# Nanobody contacts with a Bacillaceae glycosyl transferase

The target was a group 2 family glycosyl transferase from Bacillaceae, possibly a single domain of it.

Target sequence: MKTRIERTEEVVDQLPLVSVLIPTYNRPRFFEEALCSVLEQTYPNIEIIVGDDSTNDETEKVLQKYLCDHSNIIYIKNSSTLGQFENALMLFHEANGEYINFFNG

Starting nanobody, numbered sequentially along the chain: QVQLVESGGGSVQAGGSLRLSCAASGSPISKYLMAWFRQAPGKGREGVAVIFNASFYSDAVKGRFTISQDNAKNTLYLQMNSLKPEDTAMYYCAAIRAGFFPESIIGEEGFDYWGQGTQVTVSS

In silico complex, binder last:
């Protein structure tokens, strides 16, 4: 069961959180390219949320290589394929950032 | 806050095209995740396409429909090509404001702002 944290629009003392949302479906190599592109960003206050709609575990295997060094990655494997529309909406609802950016994988 | 008005619906034969527009007022659409939903007679509302900085489509319309927006005109569009009788429905523009996330909402229930709809009828 997923619980969303309500976000306020109040300005805080720290840099705003940016949520980078990566929906992906059976494209582990393209996913890795997208993830690497995001990891090259220098903005410090970022969360990465992966919505994996894949029918196998290949995307998860690719992601494992990055989890040790990147504690700001949240991985969500959908229990059944949702399709593009619902996967994107699920990711939007999971986002905690004041700013949101979809990054296709 | 944001008010949405759809237009561009009508009747067309199978294989034809229509372009729907959703004129927004009261707030810039760039602050919202914008979507098109549709409801065929006797069915629930279903998602068609959603856009924020990227676009996502239901399987039923992928490859045939294109969602886009023009922030300068504060207008959302749905270009509908290769129309089929199964696309016959009332089409609704919807929005949810970025930075506010109602608990446990997936699908239409997460959208706070809705237009009145525009009818699309596709004949054989």

Every structure and binding outcome here was predicted, and nothing was measured.

## CDR2 and the target's strands

The first design, N53I+F56L, ranked far worse than the starting nanobody. In CDR2, N53 had hydrogen-bonded to target N101 and the backbone of target F102, while F56 had rested against target P23, Q84, A88 and F102. Isoleucine cannot make side-chain hydrogen bonds, and leucine lacks a broad ring. Either loss might explain why no reliable complex was predicted.

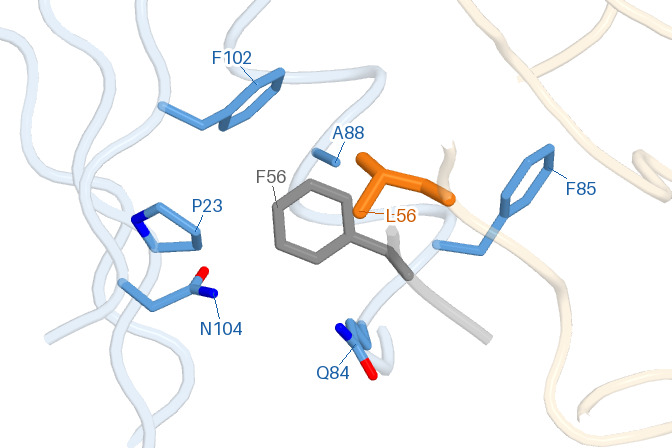
Binder F56L near target P23, Q84, A88 and F102, with the old side chain gray, the new one orange and target residues blue. Each close-up shows one of several predicted models, with close polar atoms joined by dashes; the description keeps to bonds found in a majority of the models.

F56T+F101Q also ranked far worse, with an uncertain binding mode. Binder F101, in CDR3, had lain against target F92, H93, A95 and I100. Both changes exchanged an aromatic ring for a smaller polar group, probably a poor match for these largely nonpolar surfaces.

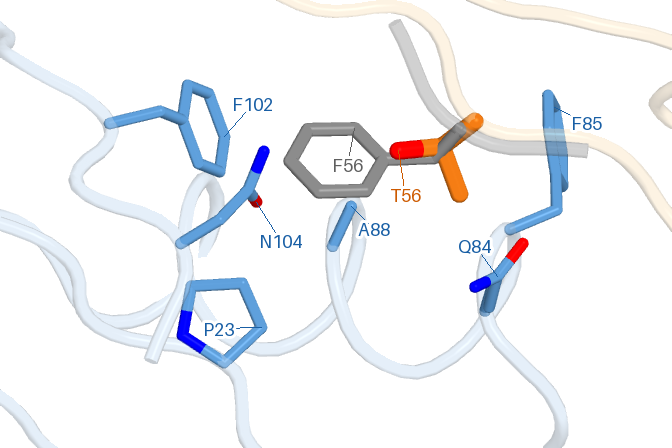
Binder F56T beside target P23, Q84, A88 and F102.

With Y57R+G99Q, the design ranked far worse than the running best. Binder Y57 had formed a hydrogen bond through its backbone to target Q84, and binder G99 had no lasting contact. The new pose was unreliable, and the old contacts offered no clear explanation, since arginine keeps the same backbone groups.

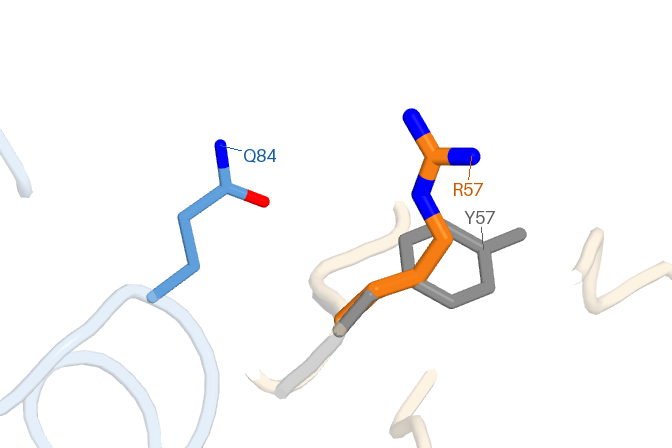
Binder Y57R next to target Q84.

N53I+F56I ranked far worse as well, and could not be placed with confidence. Isoleucine kept binder position 56 hydrophobic, but its branched shape may have covered target P23 and F102 poorly. The simultaneous loss of the N53 side-chain hydrogen bonds left the cause unresolved.

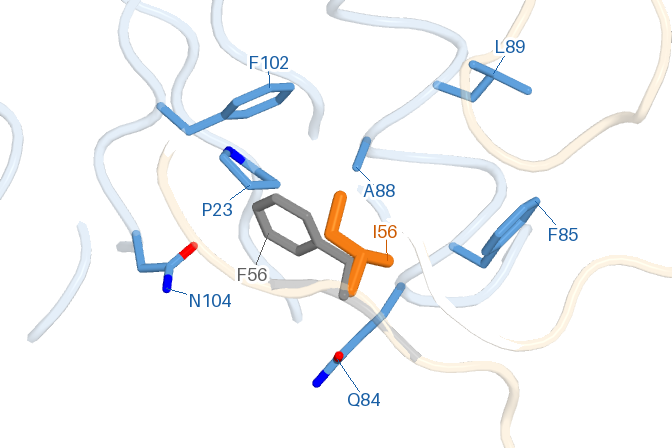
Binder F56I, laid onto the earlier design's pose, near target P23, Q84, A88 and F102.

## The target's helix and its margins

The design carrying L33W+P102E ranked worse. Binder L33, in CDR1, had sat against L89 and F92 on the target's helix, whereas binder P102 made no persistent contact. The resulting pose was doubtful. Tryptophan may have crowded the helix, or removing proline may have loosened CDR3.

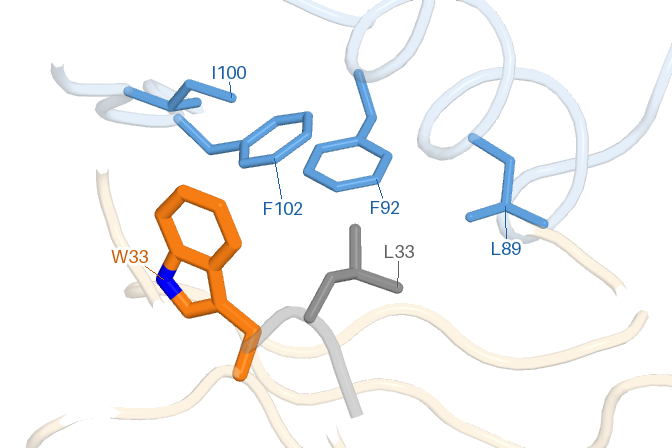
Binder L33W among target L89, F92, I100 and F102.

V50P+G107F ranked far worse and gave no dependable pose. Binder V50 had leaned on target F85, and binder G107 had only grazed target E86 and L89. Proline could have disturbed the nanobody strand leading into CDR2, while phenylalanine added bulk where glycine had allowed a close approach.

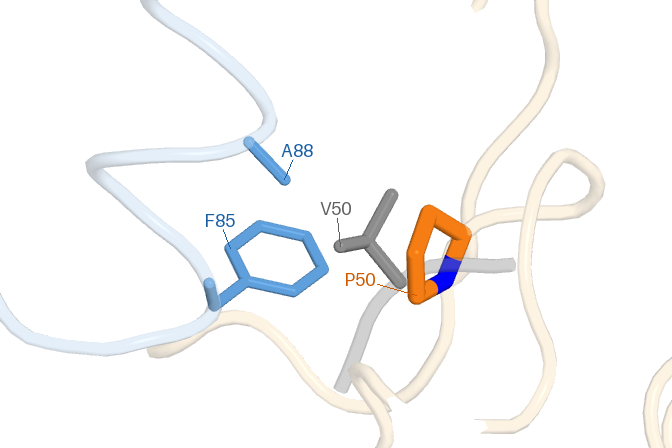
Binder V50P beside target F85 and A88.

On its own, F56T ranked far worse than the running best, again without a trustworthy complex. This change was therefore sufficient for a setback like that of F56T+F101Q, leaving the effect of F101Q unknown. Threonine was presumably too small and polar to replace the ring between target P23, Q84, A88 and F102.

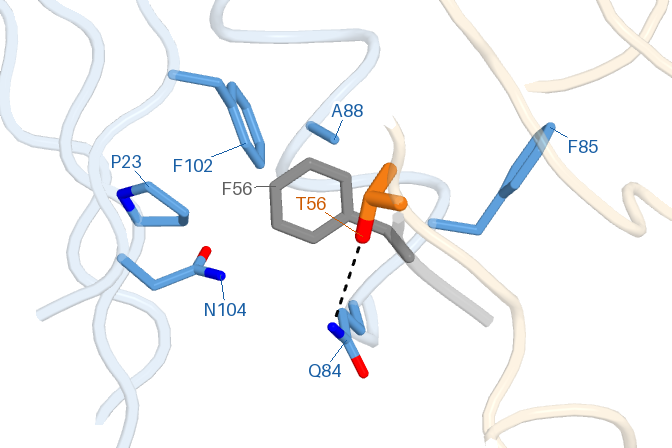
Binder F56T with target P23, Q84, A88 and F102 around it.

S104R ranked better and became the running best. In CDR3, serine had made no steady contact, but the longer arginine just reached target H93 and E94. Its positive charge may have complemented E94, although the contact was faint and no salt bridge was identified.

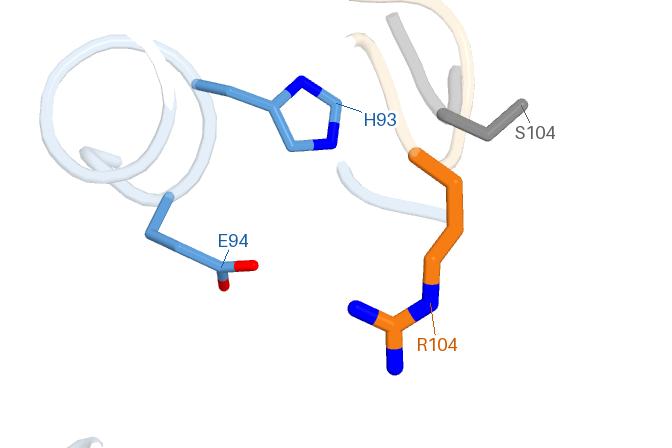
Binder S104R near target H93 and E94.

Made on that new background, Y57L ranked worse. The backbone hydrogen bond from binder position 57 to target Q84 disappeared, and leucine merely brushed target Q84 and F85. The tyrosine side chain may thus have helped position the backbone, which would also fit the earlier design containing Y57R.

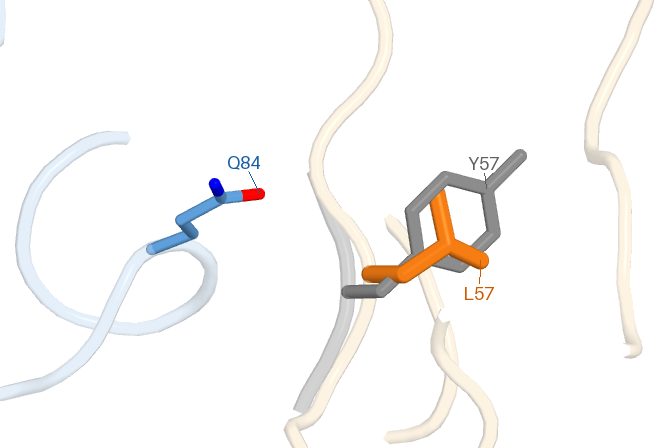
Binder Y57L alongside target Q84.

## CDR2 around target F102

N53S+S55L ranked far worse than the running best. Binder N53 had nestled against target N101 and F102 and hydrogen-bonded to the F102 backbone, while binder S55 only skimmed target Q84. No convincing pose emerged. Serine, though polar, may have been too short to replace asparagine, but the added bulk of leucine could also have mattered.

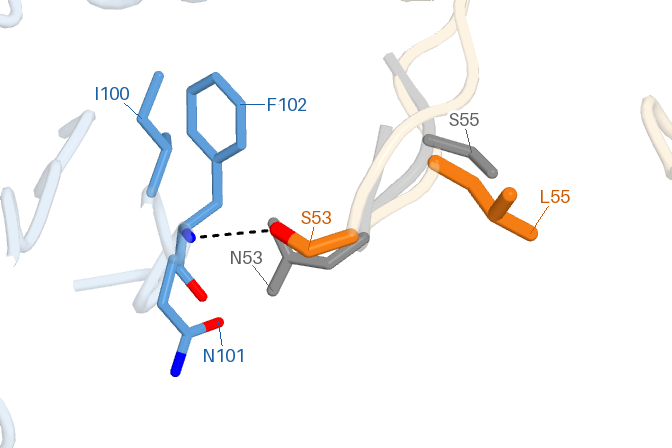
Binder N53S+S55L, shown with target I100, N101 and F102.

For V50E+F56R, the ranking was far worse too, and the binding mode was unresolved. Both changes put charges where hydrophobic binder side chains had met the target, V50 at F85 and F56 around A88 and F102. Burying charges there would probably be costly, as they would give up contact with water.

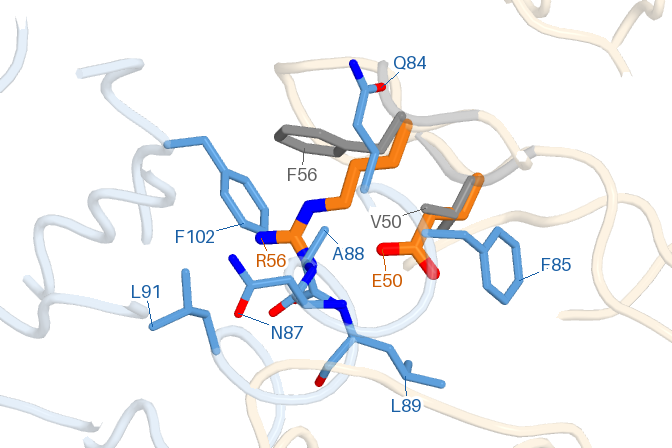
Binder V50E+F56R, laid onto the earlier design's pose, near target Q84, F85, A88 and F102.

F52R+N53G likewise ranked far worse, with no reliable placement on the target. Binder F52 had joined a hydrophobic cluster of target F92, I100 and F102. Arginine brought a charge to that cluster, and glycine removed the neighbouring asparagine side chain, so either change could have unsettled CDR2.

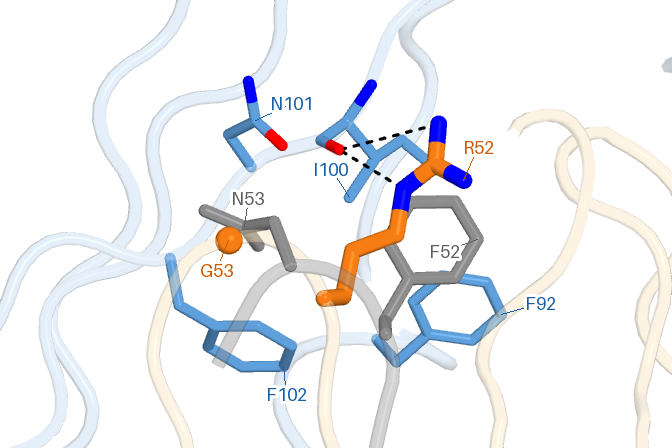
Binder F52R+N53G facing target F92, I100, N101 and F102.

## CDR1 and CDR3 along the helix

I106L+E109K ranked better, and both changes were carried forward. Binder I106 had lightly touched target E86, whereas leucine had no steady partner. Binder E109 had made no stable contact, and lysine only grazed target L89. The pose shifted, bringing binder I96 against target F92 and parting binder I105 from target H93. These contacts did not clearly explain the gain, though reversing a negative charge might have suited a helix bearing E86.

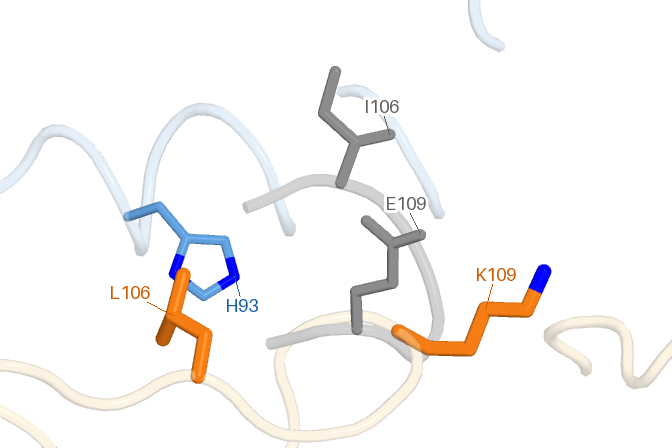
Binder I106L+E109K and target H93, with the old binder laid onto the new pose.

Against this running best, L33F+A35G ranked far worse. In a shifted pose, binder F33 reached target L89 and F102 as well as F92, which leucine had already contacted. Glycine lost the light touch of binder A35 on target F85. Wider contact did not ensure a better design: the larger ring may have displaced the nanobody, as tryptophan might have earlier, or glycine may have left a gap.

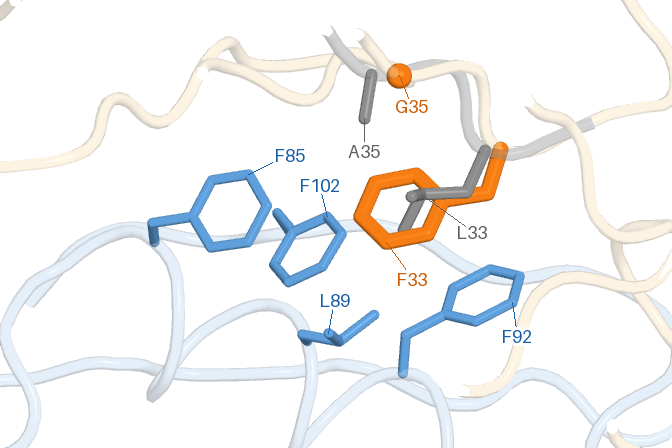
Binder L33F+A35G against target F85, L89, F92 and F102.

The pair I96V+A98P ranked better and joined the running best. Both binder positions stayed against target F92, and proline also reached target I100. As the pose moved, binder L33 gained contact with target L89, binder F101 with target H93, and binder R104 with target M90, while binder K62 left target Q84. Proline may have stiffened CDR3, and the smaller valine may have eased the fit, but neither was tested alone.

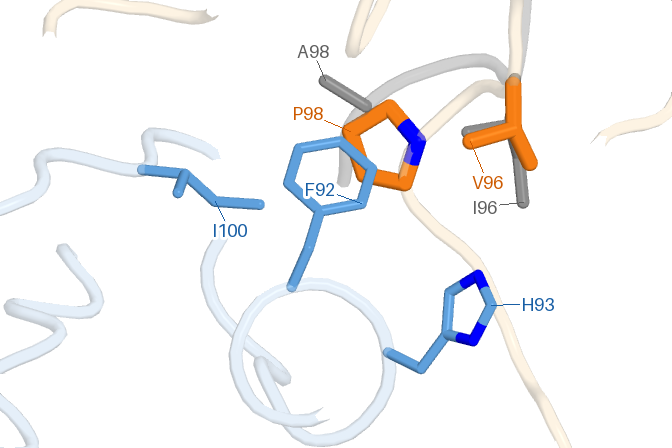
Binder I96V+A98P beside target F92, H93 and I100.

A35L+F111L ranked far worse. Binder A35 had lain against target F85, and binder F111 against target F85 and L89. Afterwards, L35 only brushed target L89, and L111 had no lasting contact. Binder F37 also lost target F85, binder R104 lost target M90, and the backbone hydrogen bond from binder I105 to target H93 was gone. Enlarging one side chain while shrinking the other apparently spoiled the fit around F85.

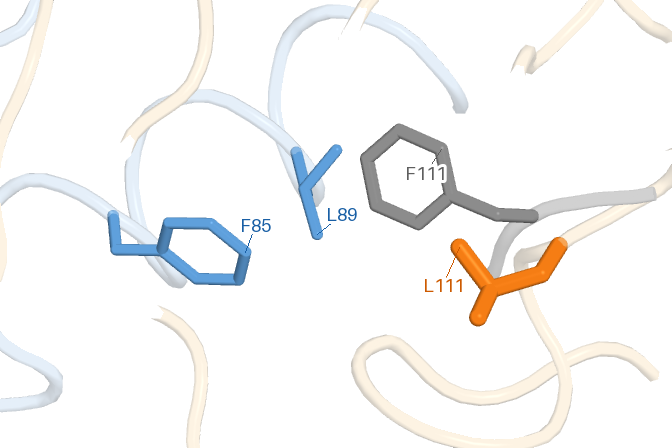
Binder A35L+F111L near target F85 and L89.

N53Y+G107F ranked far worse than the running best and yielded no credible pose. Binder N53 had still been hydrogen-bonded to the backbone of target F102, and the backbone of binder G107 was by then bonded to target E86. Large rings may have obstructed either of these close polar contacts.

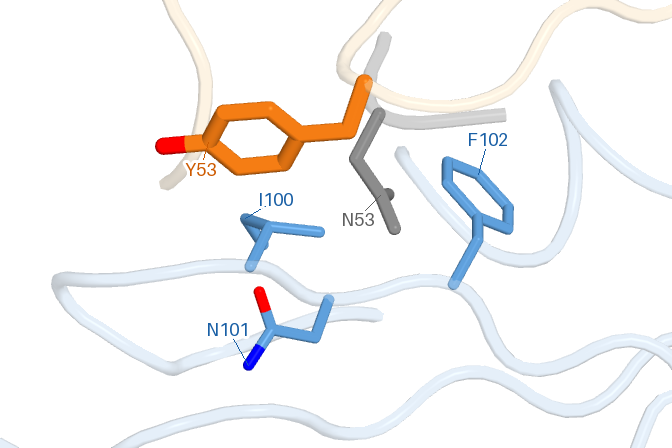
Binder N53Y beside target I100, N101 and F102.

## The interface as a whole

The best design overall carried I96V+A98P+S104R+I106L+E109K, all in CDR3. It ranked far better than the start, and its interface was predicted with confidence.

Final sequence: QVQLVESGGGSVQAGGSLRLSCAASGSPISKYLMAWFRQAPGKGREGVAVIFNASFYSDAVKGRFTISQDNAKNTLYLQMNSLKPEDTAMYYCAAVRPGFFPERILGEKGFDYWGQGTQVTVSS

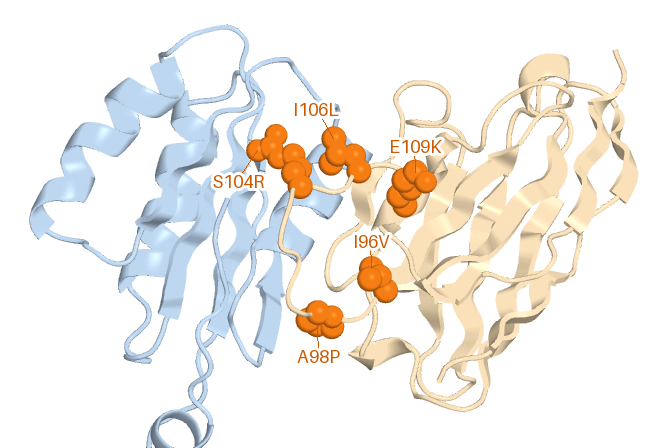
The final complex, with the target pale blue, the binder pale orange and side chains that differ from the start as orange spheres.

The predictions favored hydrophobic side chains of well-matched size along the target's helix. Binder A35, F37, V50 and F111 surrounded target F85, binder L33 and F111 met target L89, and binder L33, F52, V96 and P98 covered target F92. In CDR2, they favored phenylalanine at 52, against target I100 and F102, and at 56, between target P23, Q84, A88 and F102. Asparagine at 53 supplied a hydrogen bond to the target F102 backbone, and tyrosine at 57 appeared to support the bond to target Q84. Of these preferences, only those at 56 and 57 were tested by single changes.

The favored CDR3 placed F101 against target H93, the long arginine at 104 against target M90, and L106 against target L82, E86 and M90. Backbone hydrogen bonds ran from binder I105 and G110 to target H93, and from binder G107 to target E86. The predictions argued most directly against a small polar residue at binder position 56 and leucine at 57. From paired changes, they also suggested avoiding charges at 50, 52 and 56, extra bulk at 33, 35 and 107, and the loss of N53 or the F111 ring.